The target was the PH domain of human Pleckstrin homology domain-containing family N member 1: VVHYAKVQLRFQHSQDVSDCYLELFPAHLYFQAHGSEGLTFQGLLPLTELSVCPLEGSREHAFQITGPLPAPLLVLCPSRAELDRWLYHLEKQTALL

The starting antibody Fv, numbered sequentially along each of its heavy (H:) and light (L:) chains, was: VH: QVQLQESGPGLVKPSETLSLTCTVSGFSVTNIILHWVRQAPGKGLEWLGVIDRRGDTYYNTPFTSRLTISVDTSKNQFSLKLSSVTAADTAVYYCARLILNYLLHWGQGTLVTVSS VL: EIVLTQSPDFQSVTPKEKVTITCRASQSVGLLLHWYQQKPDQSPKLLIKHATYLNSGIPSRFSGSGSGTDFTLTINSLEAEDAATYYCQQSQSSLWTFGQGTKLEIK

Backbone model:
Amino acid sequence: VVHYAKVQLRFQHSQDVSDCYLELFPAHLYFQAHGSEGLTFQGLLPLTELSVCPLEGSREHAFQITGPLPAPLLVLCPSRAELDRWLYHLEKQTALL
Amino acid sequence: QVQLQESGPGLVKPSETLSLTCTVSGFSVTNIILHWVRQAPGKGLEWLGVIDRRGDTYYNTPFTSRLTISVDTSKNQFSLKLSSVTAADTAVYYCARLILNYLLHWGQGTLVTVSS
Amino acid sequence: EIVLTQSPDFQSVTPKEKVTITCRASQSVGLLLHWYQQKPDQSPKLLIKHATYLNSGIPSRFSGSGSGTDFTLTINSLEAEDAATYYCQQSQSSLWTFGQGTKLEIK
């Protein structure tokens, strides 16, 4: 694995926030998260199909992923440093494809 | 590293079609979203359009009727064609690769002069 | 169309001074505002991405700030090699636009 960290995940328009590890592999991004009432969901996302955008405003240290997902996915990082690391690694791995 | 290199005729007569290629080294064009940008002498950068990984194209408004961007996967090349050119189309033409939300890798540019 | 207006168009500056260039968008672009540097007869080079993130290999004297509609590129202590034209560019809209450019010259 190229990079991994604890993050919080939330789909746009959802109130559910899930703690999980987000894992970056050379060509894809993986997560497995637990929603409310014990439901689980996971994603294995090819980097070539993702769009990544940092978010401004009161949602500190976050970026949004769009791609082959039912809705845009918000990633809440624990710190600005971790957000910076995610943006760096995603750029680097995408550029190597 | 990835290399992008534009090539084309250098001189094109008015009313004819300007035709350029962007040759990609080090990567497959199927993994690349490619933008074209031009710059008239002494002027600023002007975005022309993009071709995504699916082959769908999006053009800047003034160029929608004259511009064609395409890809040839067998030659690992992108192409730009601009029809009905005038002296206003004289510019350096760049191809550039999208990474995330910005243009990280640029070709060196090729000057095209439109003159009789 | 999102119009990006840079200020100033041109500035003659002394080495070691602080330089500030602004870019104003006609509507919000969030953090999808990037800065490029272009030296004479060269391709543009990415300086700052997502408004504030310094690109790899760019000297730390460069910084960016802002979000939404108002953005600033700062060169904290100008070096002679910083003489160039600087462009902001937005990627929020499917129709990308560049600012008109700011040319910096050394006195």

All structures and binding effects were predictions drawn from modelled interfaces, not measurements.

Trial 1 made the swap H:R53Q in CDR-H2, where the arginine lay against target Thr48 and hydrogen-bonded to its backbone. The swap was predicted to weaken binding greatly, so the starting design remained the incumbent. No reliable bound arrangement emerged; the shorter, neutral glutamine may have been unable to hold that backbone contact.

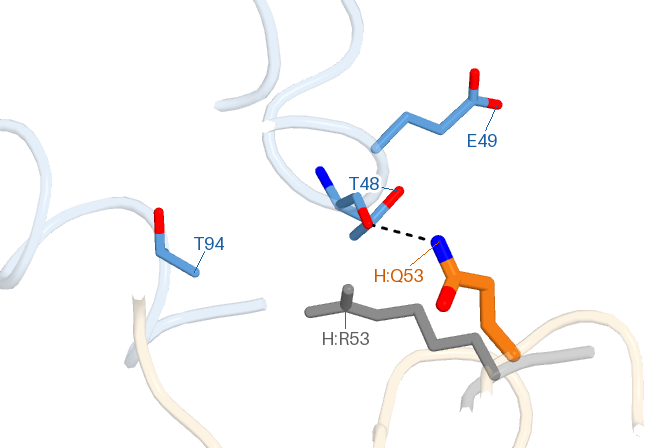
H:R53Q beside target Thr48, Glu49 and Thr94, with the old side chain gray, the new one orange and target residues blue. Throughout, dashed lines are the polar contacts of just the one model drawn; a bond that most other predictions lack is treated as absent in the text.

Trial 2 combined H:I99Y + H:H105E in CDR-H3. H:Ile99 rested on target Glu91 and Ala95, while H:His105 only grazed Ala95. The pair was computed to be strongly unfavorable. The variant could not be placed with confidence. Tyrosine may have crowded the target helix, or glutamate may have been repelled by its Glu91.

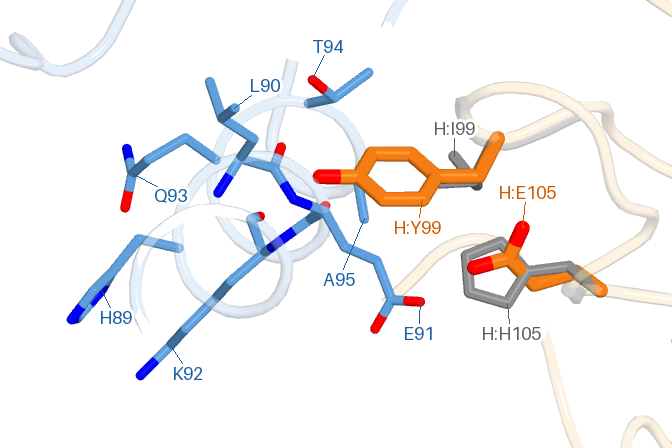
H:I99Y + H:H105E, overlaid on the incumbent's pose along target His89 to Ala95.

Trial 3 tested H:R97Y + H:L104E in the same loop. H:Arg97 hydrogen-bonded to the backbone of target Thr94 and Ala95, and H:Leu104 leaned on target Glu91. A large predicted loss followed, with no dependable model of the complex. Tyrosine probably could not reproduce arginine's hydrogen bonds, and glutamate risked setting one acid against another, but neither swap was tested alone.

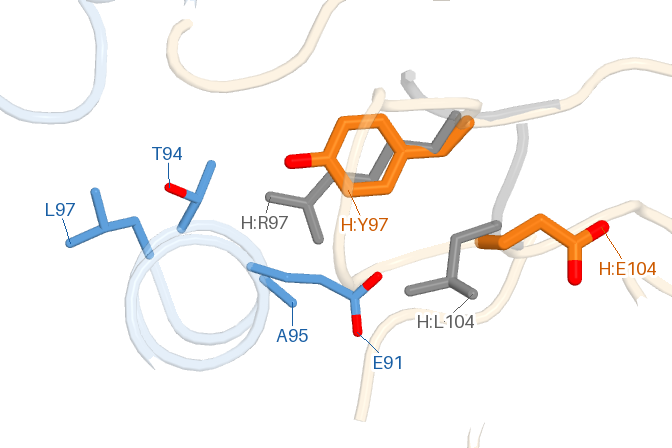
H:R97Y + H:L104E, overlaid on the incumbent's pose near target Glu91, Thr94, Ala95 and Leu97.

Trial 4 introduced H:N31D in CDR-H1, whose asparagine touched target Leu97 and hydrogen-bonded to its backbone. This was predicted to destabilize the complex severely, and the binding geometry became uncertain. Aspartate has nearly the same shape but is charged and lacks the donor amide, so chemistry was a likelier cause than size.

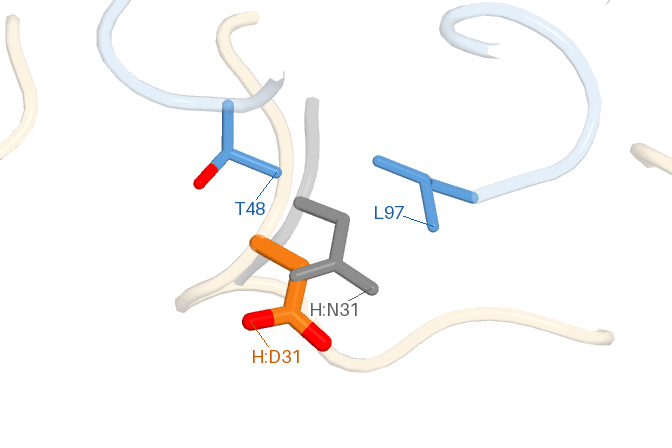
H:N31D with target Thr48 and Leu97.

Trial 5 paired H:F27L + H:L100M. H:Phe27 in CDR-H1 covered target Ala95, Leu96 and Leu97, and H:Leu100 in CDR-H3 met target Val52 and Glu91. The pair was predicted to strengthen binding and became the incumbent. H:Leu27 kept only the Leu97 contact, while H:Met100 retained its predecessor's partners. L:Tyr53 gained contact with target Pro54 and lost its hydrogen bond to target Asp84. The smaller leucine or the flexible methionine may have eased the fit.

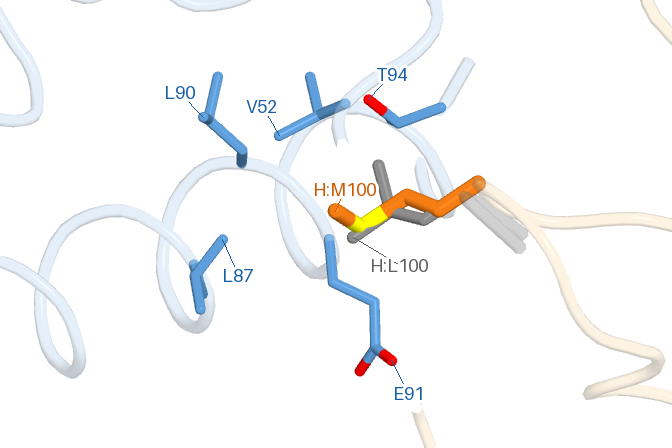
H:L100M among target Val52, Leu87, Leu90, Glu91 and Thr94.

Trial 6 applied L:L31F + L:L32M to CDR-L1. L:Leu31 lay along target Pro54, Leu55 and Glu56, and L:Leu32 against target Cys53. The combination was computed to be unfavorable and was dropped. Both new residues touched the same partners as before, so the contacts did not explain the result.

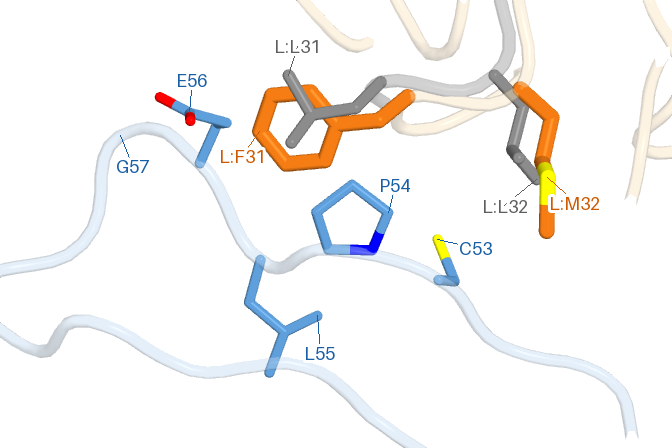
L:L31F + L:L32M along target Cys53 to Gly57.

Trial 7 joined H:L98Q + L:Y53R. H:Leu98 in CDR-H3 had no lasting target contact, whereas L:Tyr53 in CDR-L2 touched target Pro54, Arg80 and Leu87. The result was a predicted gain, and both swaps were carried forward. H:Gln98 stayed off the target, and L:Arg53 kept only Leu87. A positive charge near target Asp84 might have helped, although no salt bridge appeared and neither swap was isolated.

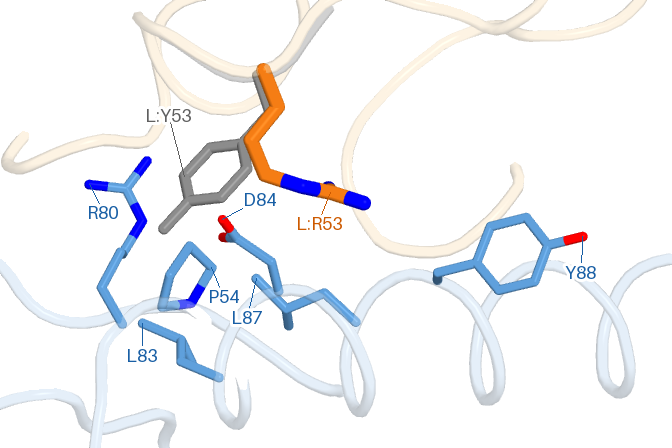
L:Y53R with target residues including Pro54, Arg80, Asp84 and Leu87.

Trial 8 made L:L32N, replacing the leucine that sat on target Cys53. It was predicted to be deleterious, and the incumbent stood. The asparagine merely brushed target Cys53 and Pro54, and H:Asn101 lost its hydrogen bond to the target Val52 backbone. H:Met100 reached target Leu87 and L:Ser28 bonded to target Glu56, but these apparently did not make up for the lost nonpolar packing.

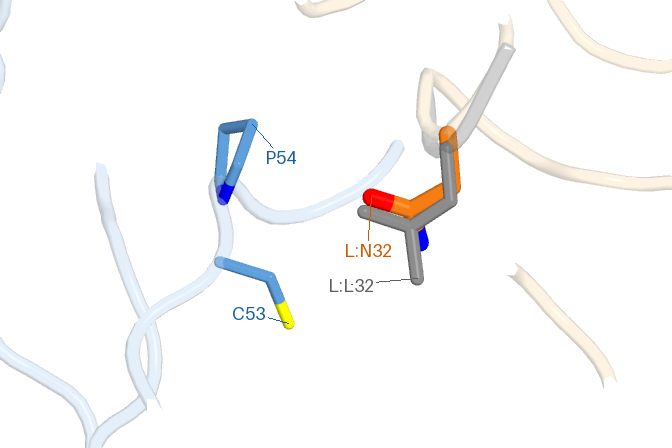
L:L32N next to target Cys53 and Pro54.

Trial 9 brought together H:L103F + L:T52S + L:L95P. L:Thr52 in CDR-L2 hydrogen-bonded to target Arg80, while the leucines, in CDR-H3 and CDR-L3, made no persistent target contact. The set was predicted to stabilize the complex and became the incumbent. L:Ser52 preserved the hydrogen bond, the other new residues remained off the target, and H:Ile99 gained contact with target Thr94. The loops may have been better supported, though no single swap could be credited.

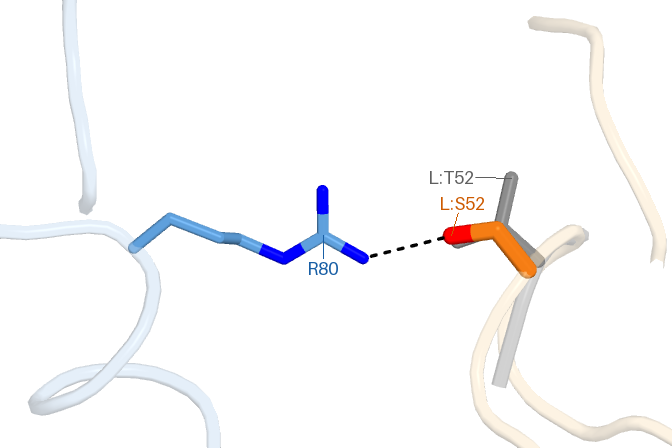
L:T52S beside target Arg80.

Trial 10 tested H:Q98E at a CDR-H3 position that still lacked a stable target contact. The swap was computed to be favorable and was kept. The glutamate did not engage the target either, and the hydrogen bond from H:Asn101 to the target Val52 backbone disappeared. The contacts offered no explanation; an indirect effect of charge on the loop was one possibility.

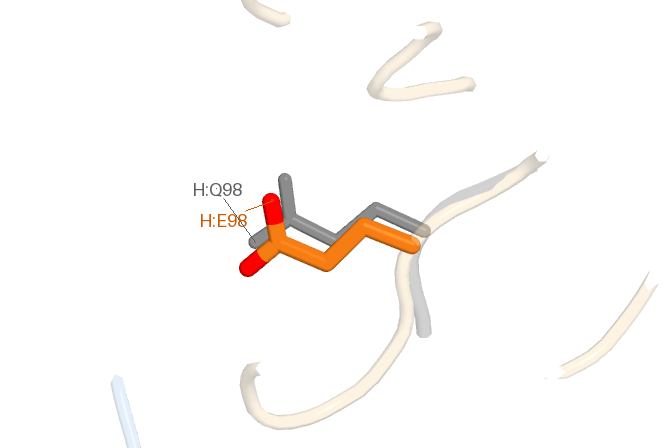
H:Q98E, with no target residue near enough to be drawn.

Trial 11 combined H:L104H + L:R53N, changing residues that rested on target Glu91 and Leu87, respectively. Binding was predicted to weaken sharply. H:His104 kept its packing and added a hydrogen bond to Glu91, and H:Arg53 gained one to the target Leu50 backbone, but L:Asn53 only skimmed target Arg80, Asp84 and Leu87. Losing arginine's reach or burying a polar histidine may have outweighed the added bonds.

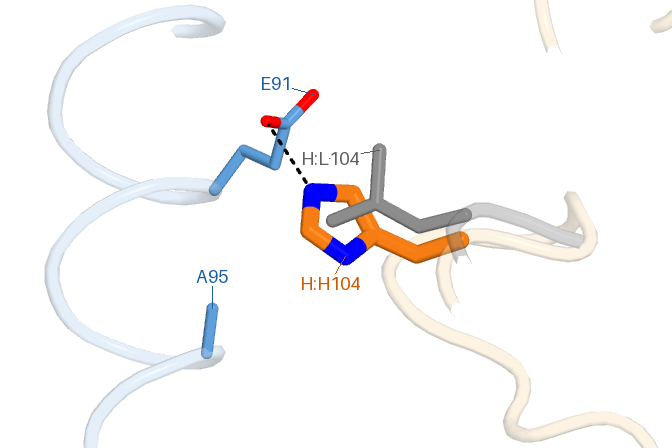
H:L104H with target Glu91 and Ala95.

Trial 12 made H:L27F, restoring the starting residue where leucine touched target Leu97. This gave a predicted loss, so leucine stayed. Phenylalanine touched target Leu96 as well as Leu97, yet its rigid ring perhaps fitted less comfortably. The reversal suggested that H:Leu27 had contributed to the predicted gain in trial 5.

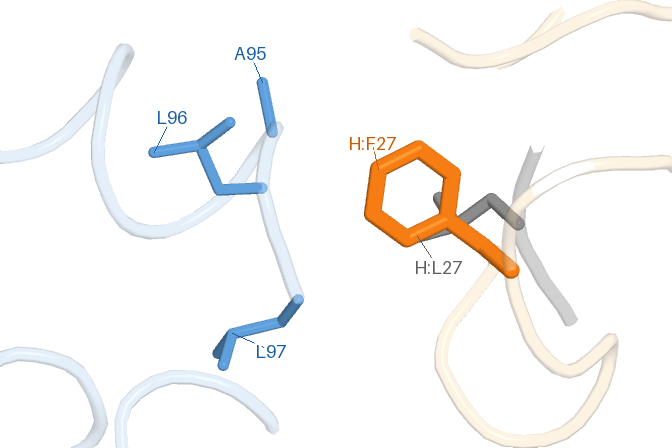
H:L27F beside target Ala95, Leu96 and Leu97.

Trial 13 paired H:L27F + L:G30L. In the incumbent, H:Leu27 met target Leu97, and L:Gly30 in CDR-L1 lightly touched target Glu56. The pair was predicted to be highly deleterious. H:Phe27 again reached target Leu96, L:Leu30 made only glancing contact with Glu56, and L:Leu31 came away from target Leu55. Since the predicted loss exceeded that in trial 12, L:G30L probably added its own cost, perhaps by distorting the loop.

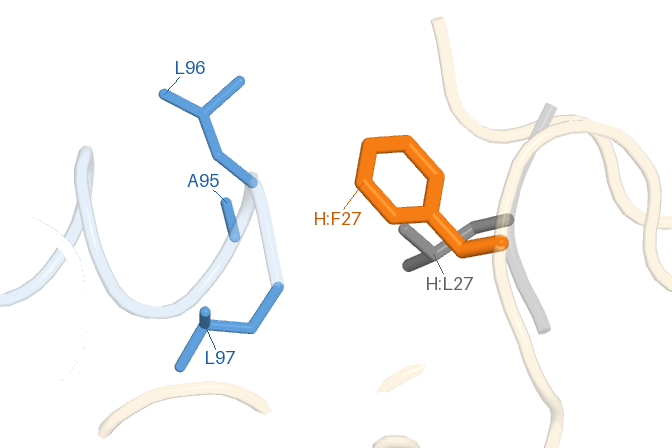
H:L27F in the paired variant, with target Ala95, Leu96 and Leu97.

Trial 14 applied L:S28T + L:G30S + L:L32H to CDR-L1. L:Ser28 and L:Gly30 grazed target Glu56, and L:Leu32 lay on target Cys53. The set was predicted to destabilize the complex and was not kept. L:Ser30 hydrogen-bonded to Glu56 and L:His32 stayed on Cys53, but L:Thr28 held no contact and H:Met100 left target Leu90. A polar replacement for L:Leu32 may again have been costly, though its share was unclear.

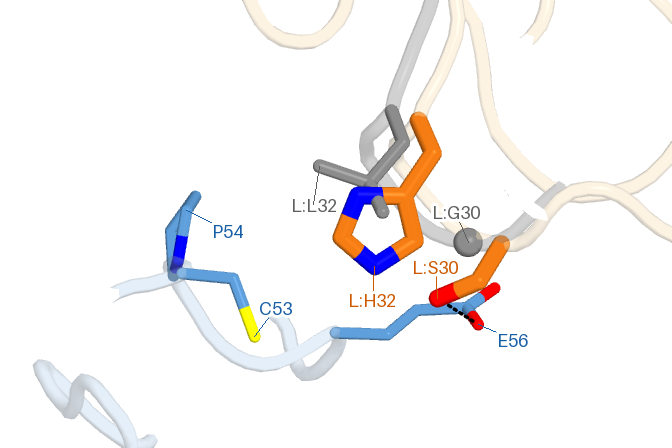
L:G30S + L:L32H near target Cys53, Pro54 and Glu56.

Trial 15 tried H:N31D on the current incumbent, in which the asparagine touched target Thr48 and bonded to the target Leu97 backbone. As in trial 4, it was computed to be strongly unfavorable. The aspartate scarcely reached either residue, H:Leu104 lost target Glu91, and L:Ser67 lost its hydrogen bond to target Glu56. The repeat supported the inference that this site needed a donor rather than an acid.

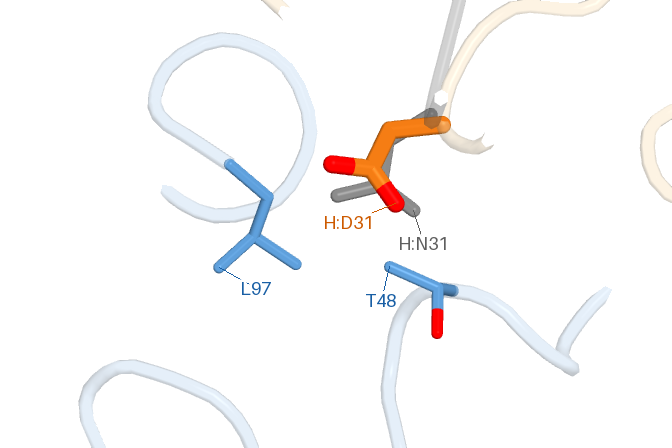
H:N31D alongside target Thr48 and Leu97.

The best design was the incumbent from trial 10, carrying H:F27L + H:L98E + H:L100M + H:L103F + L:T52S + L:Y53R + L:L95P. Its interface was modelled confidently, and it showed a large predicted gain over the start.

Its sequence was: VH: QVQLQESGPGLVKPSETLSLTCTVSGLSVTNIILHWVRQAPGKGLEWLGVIDRRGDTYYNTPFTSRLTISVDTSKNQFSLKLSSVTAADTAVYYCAREIMNYFLHWGQGTLVTVSS VL: EIVLTQSPDFQSVTPKEKVTITCRASQSVGLLLHWYQQKPDQSPKLLIKHASRLNSGIPSRFSGSGSGTDFTLTINSLEAEDAATYYCQQSQSSPWTFGQGTKLEIK

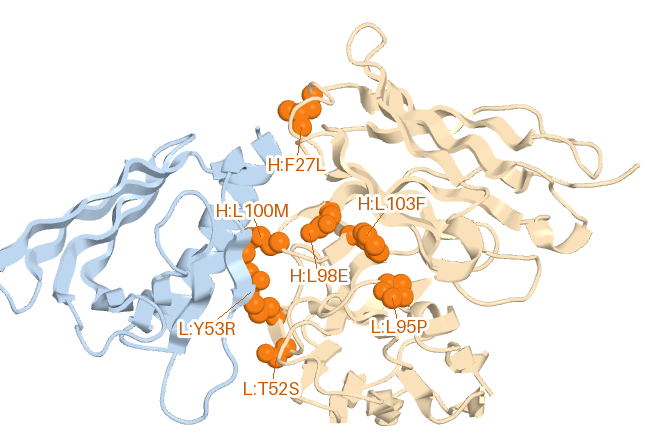
The whole final complex, with the target pale blue, the binder pale orange and side chains that differ from the start as orange spheres.

The predictions favored a binder that gripped the target helix around Glu91 with nonpolar side chains at H:Ile99, H:Met100 and H:Leu104, while H:Tyr102 and L:Lys49 gave that glutamate a hydrogen bond and a salt bridge. They also favored hydrogen-bond donors facing the target backbone: H:Asn31 at Leu97, H:Arg53 at Thr48 and, on less direct evidence, H:Arg97 at Ala95. Leucine was preferred to phenylalanine at H:27, and glutamate to glutamine at the noncontacting H:98.

On the light chain, the favored design covered target Cys53 to Glu56 with L:Leu31, L:Leu32, L:His50 and L:Ser67, offered the hydroxyl of L:Ser52 to target Arg80, and laid the long side chain of L:Arg53 on target Leu87. The predictions argued against an acid at H:31, a shorter neutral residue at H:53, a polar residue at L:32 and bulk at L:30. Added contacts alone were a poor guide, since several variants gained hydrogen bonds and were still predicted to bind more weakly.